How can a binder grip a surface that mixes charged side chains, exposed backbone and small hydrophobic patches? Covering nonpolar atoms pays, but taking water away from a charge is costly unless a partner replaces it. This site on rhodanese from Rhodococcus poses that problem to a nanobody.

Target sequence: MSSELISPSEAVAGEATLVDVRSAPSRIEFGTLAGAIVVDKGDVAIEFGADNRDRSERIVVFCGSVEGSGPVVEKLKELGYTNVSHVDGGFPALRDDGLPIQGV

Starting nanobody: EVQLVESGGGLVKPGGSLRLSCAASGFTFSDKIMAWFRQAPGKEREFVSKIYPDGGIEYADSVKGRFTISRDNAKNSLYLQMNSLRAEDTAVYYCARQKSLLDPNDHIWGQGTLVTVSS

A model of the two together, with the target as the first chain:
């Protein structure tokens, strides 16, 4: 389904929880997207599994590439989230689109 | 439902201080960009300060060095410490949750709290 993979412009159009699942070395080397939260891939169930968290919330995941973010999208869907996508081209595409990048 | 409730406004003399609070509910507070805006009589609402989920902070030039934004994620609360207040700081102050990175008008707003700076 192409609805899970979205462009950088789609990712930031409107409200979403933007989730950076890149490794710490990647974030240190390349900076972070302003306004995104950082969640280790191993902590996804902890961070998103709470009963009080809204499962209809729009969540957009990104990693260094779609290969890294795809499994996280699947995990969030298993947790019951109904509006989950990830970014075509990952963090490099977000940066190349001119979005605000901050240092660690 | 999403709610933002401001408090701490009042009458203060020039040079004085006030601390505004905003109690948030109905969403995951720690994930959101939170902001203060203000609207003086006869003027458009203007940006005062924002704080990002990672702790990054921005201030309008007119308040830098006098105002301090902070958040307490455990209490779902946003704060604005206002020092060295001036008559031009008189306004209704609004707590805001930013919804979109790119649209400065795409916020959820509180009801506002009035700050009057007058001798």

Every structure here is computed rather than measured, as is every gain, loss and tie. Mutations are always in the binder, and numbering is sequential along each chain, without an antibody scheme.

## Step 1

Threonine 28 to aspartate comes with lysine 99 to phenylalanine. Thr28, in CDR1, rests against target Arg53, and Lys99, in CDR3, against target Glu15. Tighter or looser binding?

Result: Much looser, the prediction says, so the starting design remains the current lead. No reliable pose emerges. A bulky ring may suit the acidic Glu15 poorly, but either mutation could be responsible.

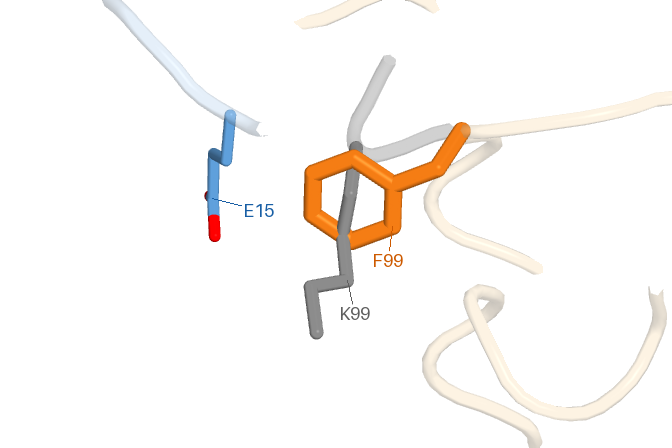
Lysine 99 to phenylalanine near target Glu15, overlaid on the earlier pose, with the old side chain gray, the new orange and target residues blue. Only one of the repeated predictions is pictured each time, with dashes for its possible hydrogen bonds; the description keeps to bonds found in a majority of the models.

## Step 2

Binder Asp31, in CDR1, touches target Thr17 and Ile37 and forms a salt bridge with Arg53, close to the like-charged Glu57. Binder Gly56, in CDR2, has no steady contact. How would aspartate 31 to serine plus glycine 56 to serine change the interaction?

Result: It is expected to weaken, and the pose becomes uncertain. Serine at 31 probably gives up the salt bridge without offering anything in return.

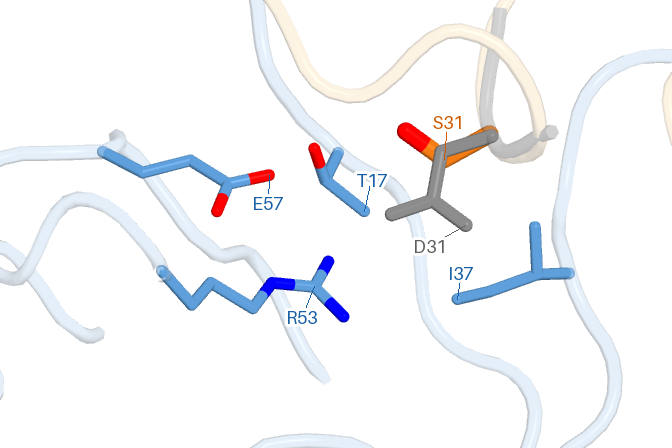
Aspartate 31 to serine, with target Thr17, Ile37, Arg53 and Glu57.

## Step 3

Binder Ile33, in CDR1, lies against target Gly35, while binder Gly56 has no partner. Does isoleucine 33 to threonine with glycine 56 to serine bring stronger binding?

Result: Yes, stronger binding is predicted, and both mutations carry forward. Thr33 only grazes Gly35, Ser56 hydrogen-bonds to target Gln102, and binder Leu101 gains target Pro100. These additions may explain the gain. Since Ser56 is tolerated here, Ser31 looks like the liability in step 2.

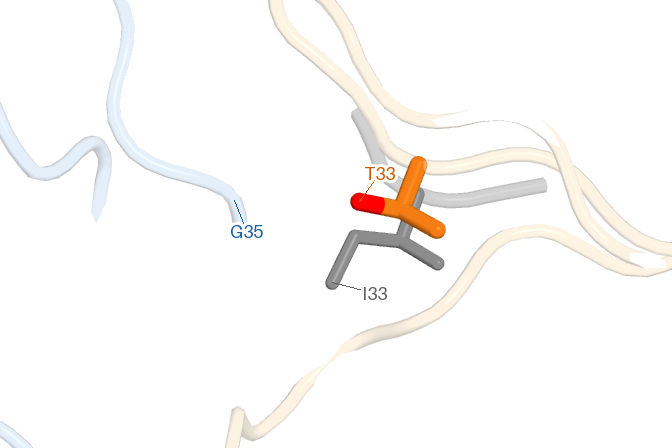
Isoleucine 33 to threonine beside target Gly35.

## Step 4

Binder Thr28 leans on target Arg53. Put plainly, does threonine 28 to valine help or harm?

Result: It helps predicted binding, and Val28 joins the current lead. The contact with Arg53 persists. Exchanging a hydroxyl for a methyl preserves the branched shape and may better suit arginine's hydrocarbon stem.

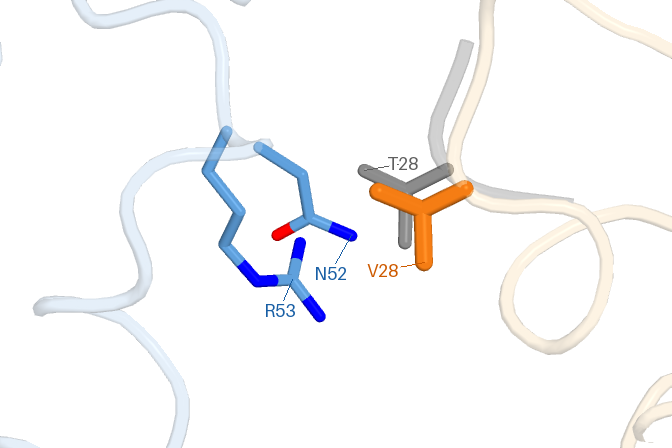
Threonine 28 to valine, with target Asn52 and Arg53.

## Step 5

Aspartate 31 to arginine accompanies leucine 101 to glycine. Asp31 touches target Ile37 and pairs with Arg53, near Glu47 and Glu57. Leu101, in CDR3, covers target Val12, Leu33, Ala34 and Pro100. Keep this variant or drop it?

Result: Drop it; modelled binding suffers badly, with no dependable pose. Glycine probably leaves the hydrophobic patch uncovered, and Arg31 may repel target Arg53.

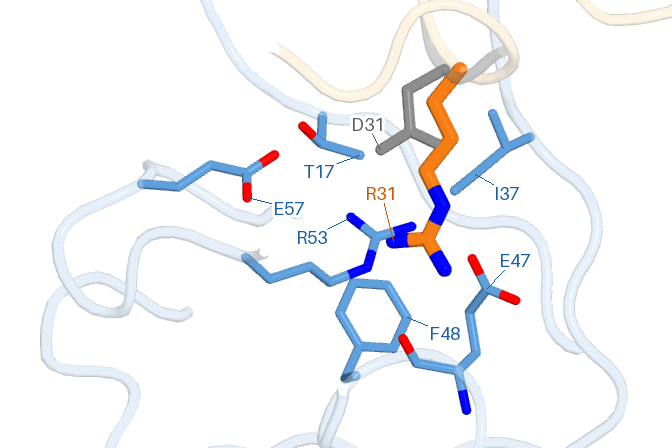
Aspartate 31 to arginine, overlaid on the earlier pose near target Glu47, Arg53 and Glu57.

## Step 6

Binder Pro53, in CDR2, sits against target Gly35 and Ile37, and binder Leu101 on the patch around target Val12. True or false: proline 53 to tyrosine with leucine 101 to valine would outperform the current lead.

Result: False; it is predicted to fall far short, and its placement is uncertain. Losing proline may loosen the loop, while valine may lack leucine's reach.

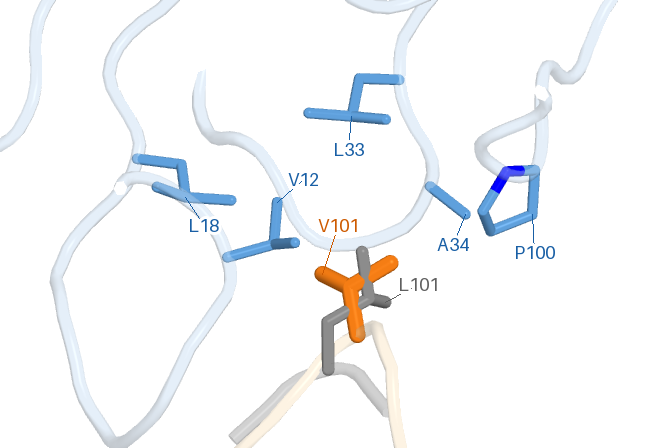
Leucine 101 to valine, with target Val12, Leu18, Leu33, Ala34 and Pro100.

## Step 7

Aspartate 31 to asparagine is paired with tyrosine 52 to arginine. Asp31 bridges to target Arg53, and Tyr52, in CDR2, lies over target Ala34, Gly35 and Gln102. Tighter or looser?

Result: Far looser, as computed, with no trustworthy pose. Asparagine loses the charge pairing without adding surface, and Arg52 may bring an unpartnered charge against a neutral loop.

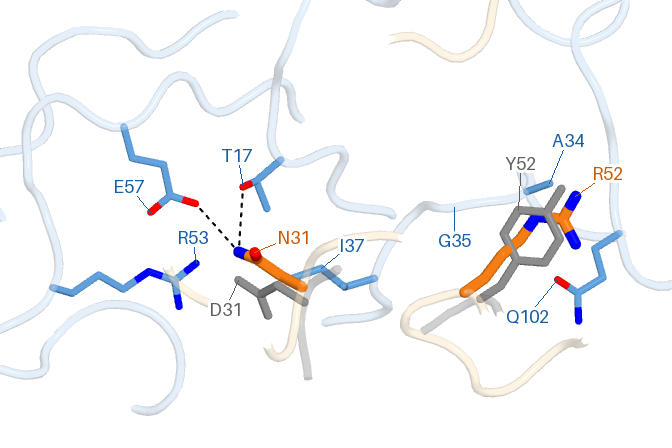
Aspartate 31 to asparagine and tyrosine 52 to arginine, with target Ala34, Gly35, Arg53 and Gln102.

## Step 8

Binder Ser30, in CDR1, just brushes target Ile37, and binder Lys99 meets target Glu15. How would serine 30 to isoleucine plus lysine 99 to tyrosine change the interaction?

Result: It would weaken greatly, by prediction. The pose is unresolved, but a second setback involving a large ring at 99 suggests crowding near Glu15. Ile30 could also contribute.

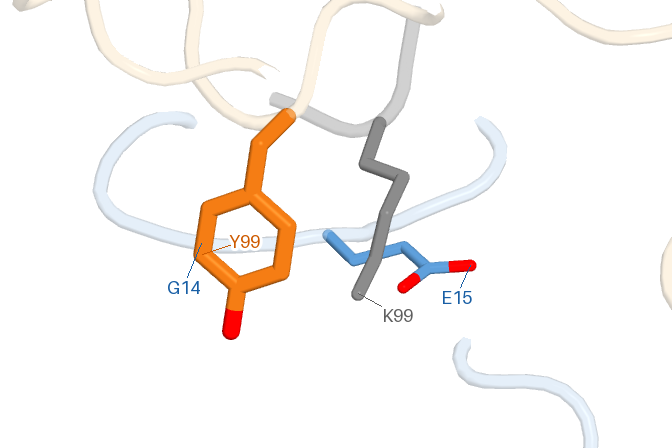
Lysine 99 to tyrosine, with target Gly14 and Glu15.

## Step 9

Binder Asp31 pairs with target Arg53 but sits near the acidic Glu47 and Glu57. Binder Asp54, in CDR2, scarcely reaches target Gln102. Does aspartate 31 to tryptophan with aspartate 54 to isoleucine bring stronger binding?

Result: Yes, computed binding strengthens, making this the current lead. Trp31 spreads across target Thr17, Ile37, Glu47, Phe48, Arg53 and Glu57, hydrogen-bonding to Glu47. Ile54 meets target Thr32, Ala34 and Gln102. Binder Lys32 gains a salt bridge to target Glu57, although binder Tyr52 and Leu101 lose some contact. Broader packing and less charge repulsion probably outweigh the lost Arg53 bridge, but neither mutation can claim the credit alone.

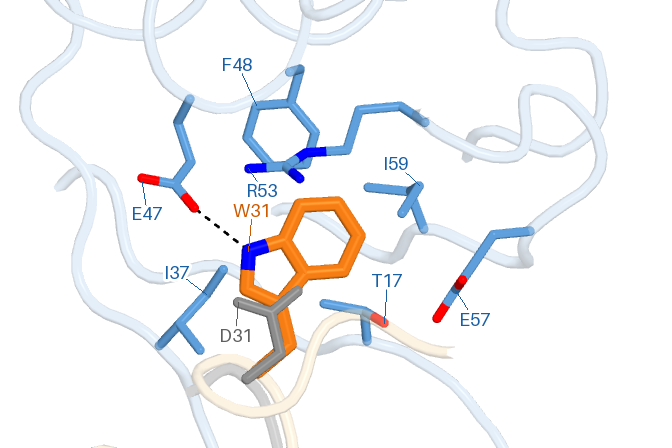
Aspartate 31 to tryptophan among target Thr17, Ile37, Glu47, Phe48, Arg53 and Glu57.

## Step 10

Binder Val28 touches target Arg53, and binder Trp31 spans the patch around target Ile37 and Phe48. Does valine 28 to tryptophan with tryptophan 31 to methionine help or harm?

Result: It harms predicted binding severely. Trp28 reaches target Phe48 and Arg53, but Met31 retains only Ile37, and the hydrogen bond to Glu47 disappears. A ring at 28 apparently cannot stand in for one at 31.

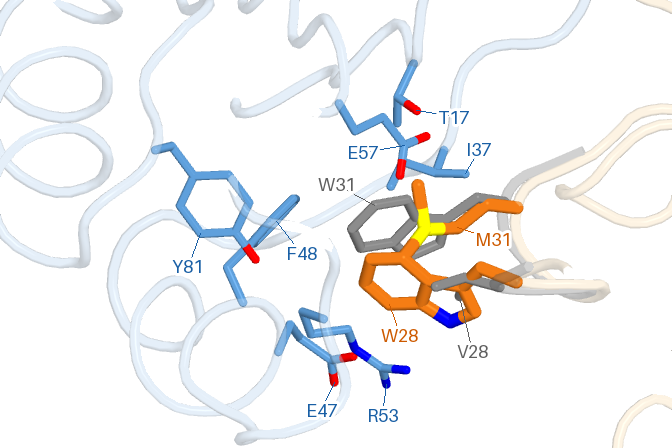
Valine 28 to tryptophan and tryptophan 31 to methionine, with target Ile37, Glu47, Phe48 and Arg53.

## Step 11

Binder Lys99 lies alongside target Glu15. Would you keep or drop lysine 99 to histidine?

Result: Drop it; binding is expected to suffer. Yet His99 keeps the Glu15 contact and adds a hydrogen bond there, while binder Lys32 and Ser100 gain hydrogen bonds to target Thr17 and the Val12 backbone, respectively. The contacts do not explain this loss.

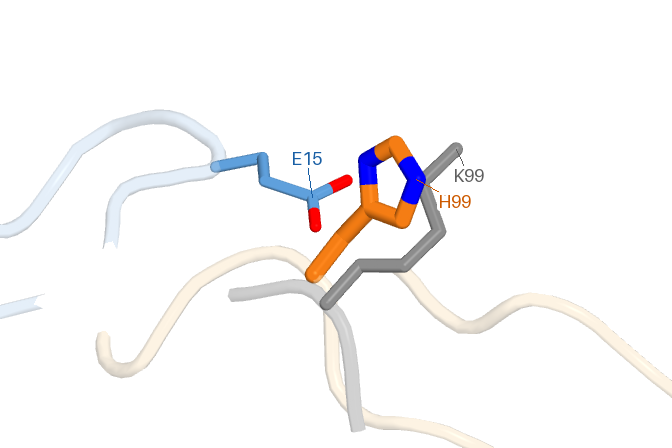
Lysine 99 to histidine beside target Glu15.

## Step 12

Binder Lys32, in CDR1, forms salt bridges with target Glu15 and Glu57, and binder Lys99 also touches Glu15. True or false: lysine 32 to tyrosine with lysine 99 to arginine would outperform the current lead.

Result: False; modelled binding is far weaker, with no convincing pose. Losing the salt bridges is a likely cause, though arginine's bulkier tip may matter too.

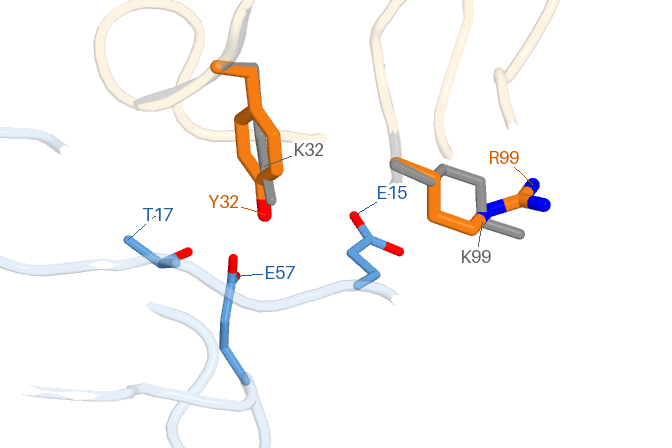
Lysine 32 to tyrosine and lysine 99 to arginine, overlaid on the earlier pose near target Glu15, Thr17 and Glu57.

## Step 13

Tryptophan 31 to leucine comes with serine 100 to threonine. Trp31 covers the patch around target Ile37 and Phe48, and Ser100, in CDR3, touches target Gly14. Tighter or looser?

Result: Much looser, in the prediction. Thr100 keeps Gly14, but Leu31 reaches only target Ile37 and Arg53. Binder Val28 loses target Arg53, and binder Lys32 its bridge to target Glu57. Hydrophobicity alone seems insufficient at 31, where tryptophan also offers breadth and a hydrogen-bond donor.

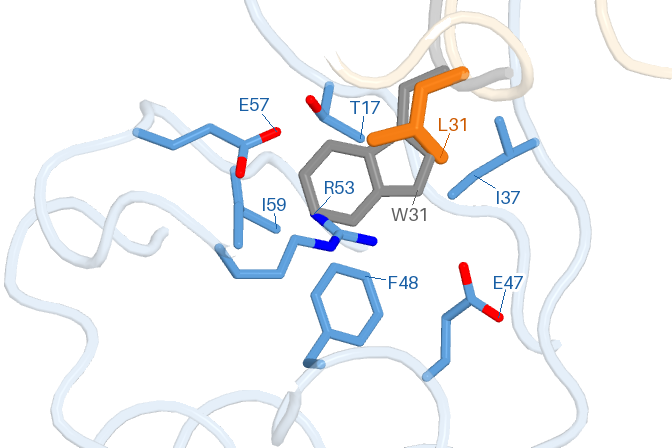
Tryptophan 31 to leucine, with target Ile37, Glu47, Phe48, Arg53 and Glu57.

## Step 14

Binder Ile54 contacts target Thr32, Ala34 and Gln102. How would isoleucine 54 to glutamate change the interaction?

Result: Little change is predicted, so Ile54 stays. Glu54 instead meets target Ile37 and Val38, hydrogen-bonding to the Val38 backbone. One set of contacts seems to compensate for the other.

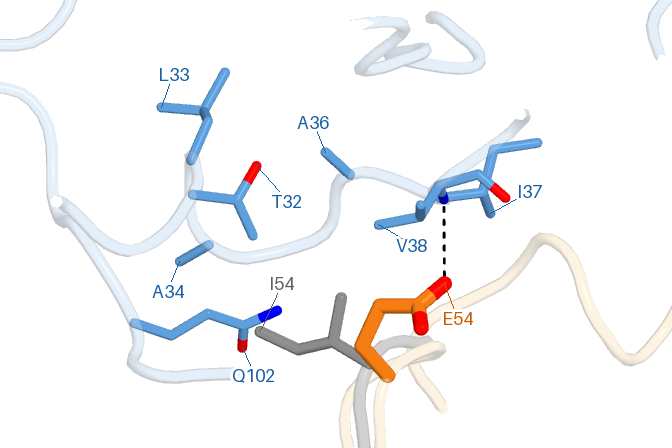
Isoleucine 54 to glutamate, with target Thr32, Ala34, Ile37, Val38 and Gln102.

## Step 15

Binder Tyr52 covers target Ala34 and Gly35, and binder Lys99 adjoins target Glu15. Does tyrosine 52 to methionine with lysine 99 to glutamine bring stronger binding?

Result: No; computed binding roughly matches the current lead, which is retained. Met52 touches target Ala34 and Gln102, and Gln99 keeps Glu15. Neither a ring at 52 nor a charge at 99 appears essential, although opposing effects could cancel.

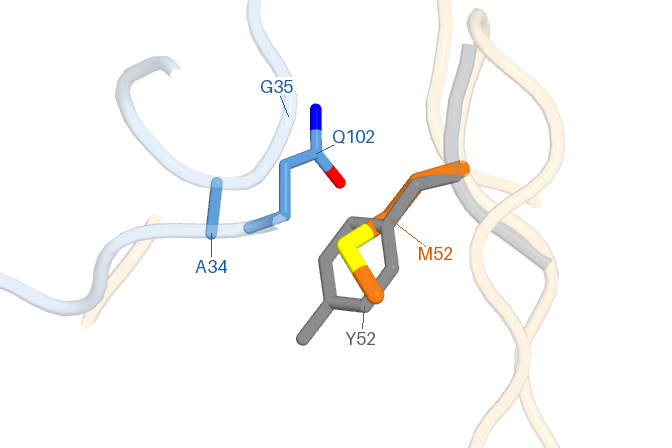
Tyrosine 52 to methionine, with target Ala34, Gly35 and Gln102.

## Step 16

Tyrosine 52 to glutamine accompanies arginine 97 to leucine. Tyr52 rests on target Ala34 and Gly35, while Arg97, in CDR3, forms a salt bridge with target Glu15. Does the pair help or harm?

Result: It greatly harms expected binding, and no reliable pose remains. Leucine cannot replace the salt bridge, a plausible cause, and polar glutamine may also cover the target loop less well.

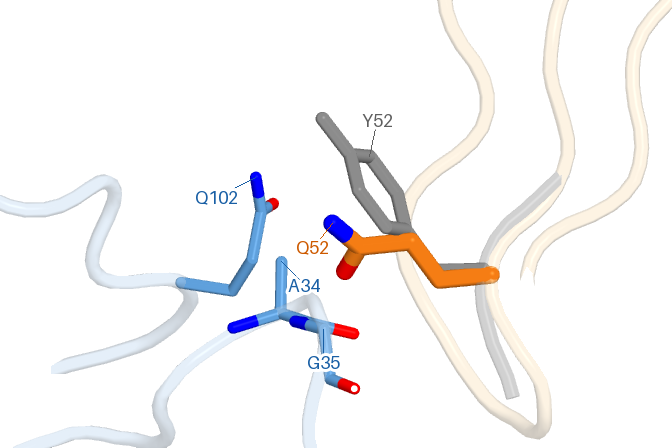
Tyrosine 52 to glutamine, overlaid on the earlier pose near target Ala34, Gly35 and Gln102.

## What this target wants

The best design comes from step 9 and is predicted to bind far better than the start. It carries Val28, Trp31, Thr33, Ile54 and Ser56.

Final sequence: EVQLVESGGGLVKPGGSLRLSCAASGFVFSWKTMAWFRQAPGKEREFVSKIYPIGSIEYADSVKGRFTISRDNAKNSLYLQMNSLRAEDTAVYYCARQKSLLDPNDHIWGQGTLVTVSS

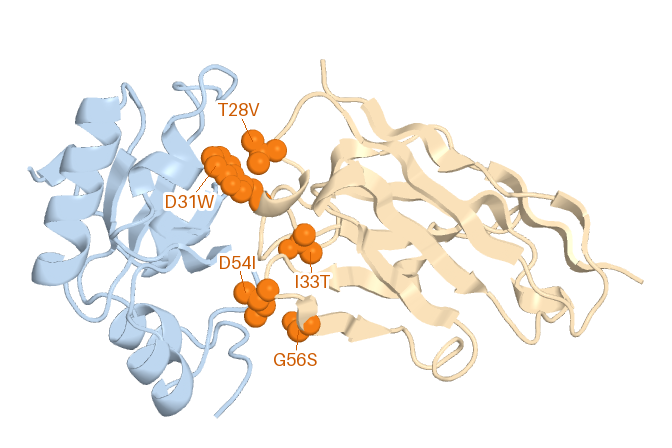
The final complex, with the target pale blue, the binder pale orange and side chains that differ from the start as orange spheres.

The predictions favor tryptophan at binder position 31, covering the target's Ile37 and Phe48 patch and donating a hydrogen bond to Glu47, with a small nonpolar residue at 28 against target Arg53. They favor keeping the binder's positive Lys32 and Arg97 opposite target Glu15, with Lys32 also reaching Glu57. Binder Tyr52 and Pro53 cover the target stretch from Ala34 to Ile37, while binder Leu101 and Leu102 supply hydrophobic bulk at target Val12. Position 54 accepts isoleucine or glutamate, and methionine at 52 is tolerated together with glutamine at 99.

The predictions disfavor histidine at 99. On the less certain evidence of paired mutations, they also argue against larger rings there, smaller replacements for Trp31, replacing Pro53, shortening Leu101, and removing the charge at 32 or 97.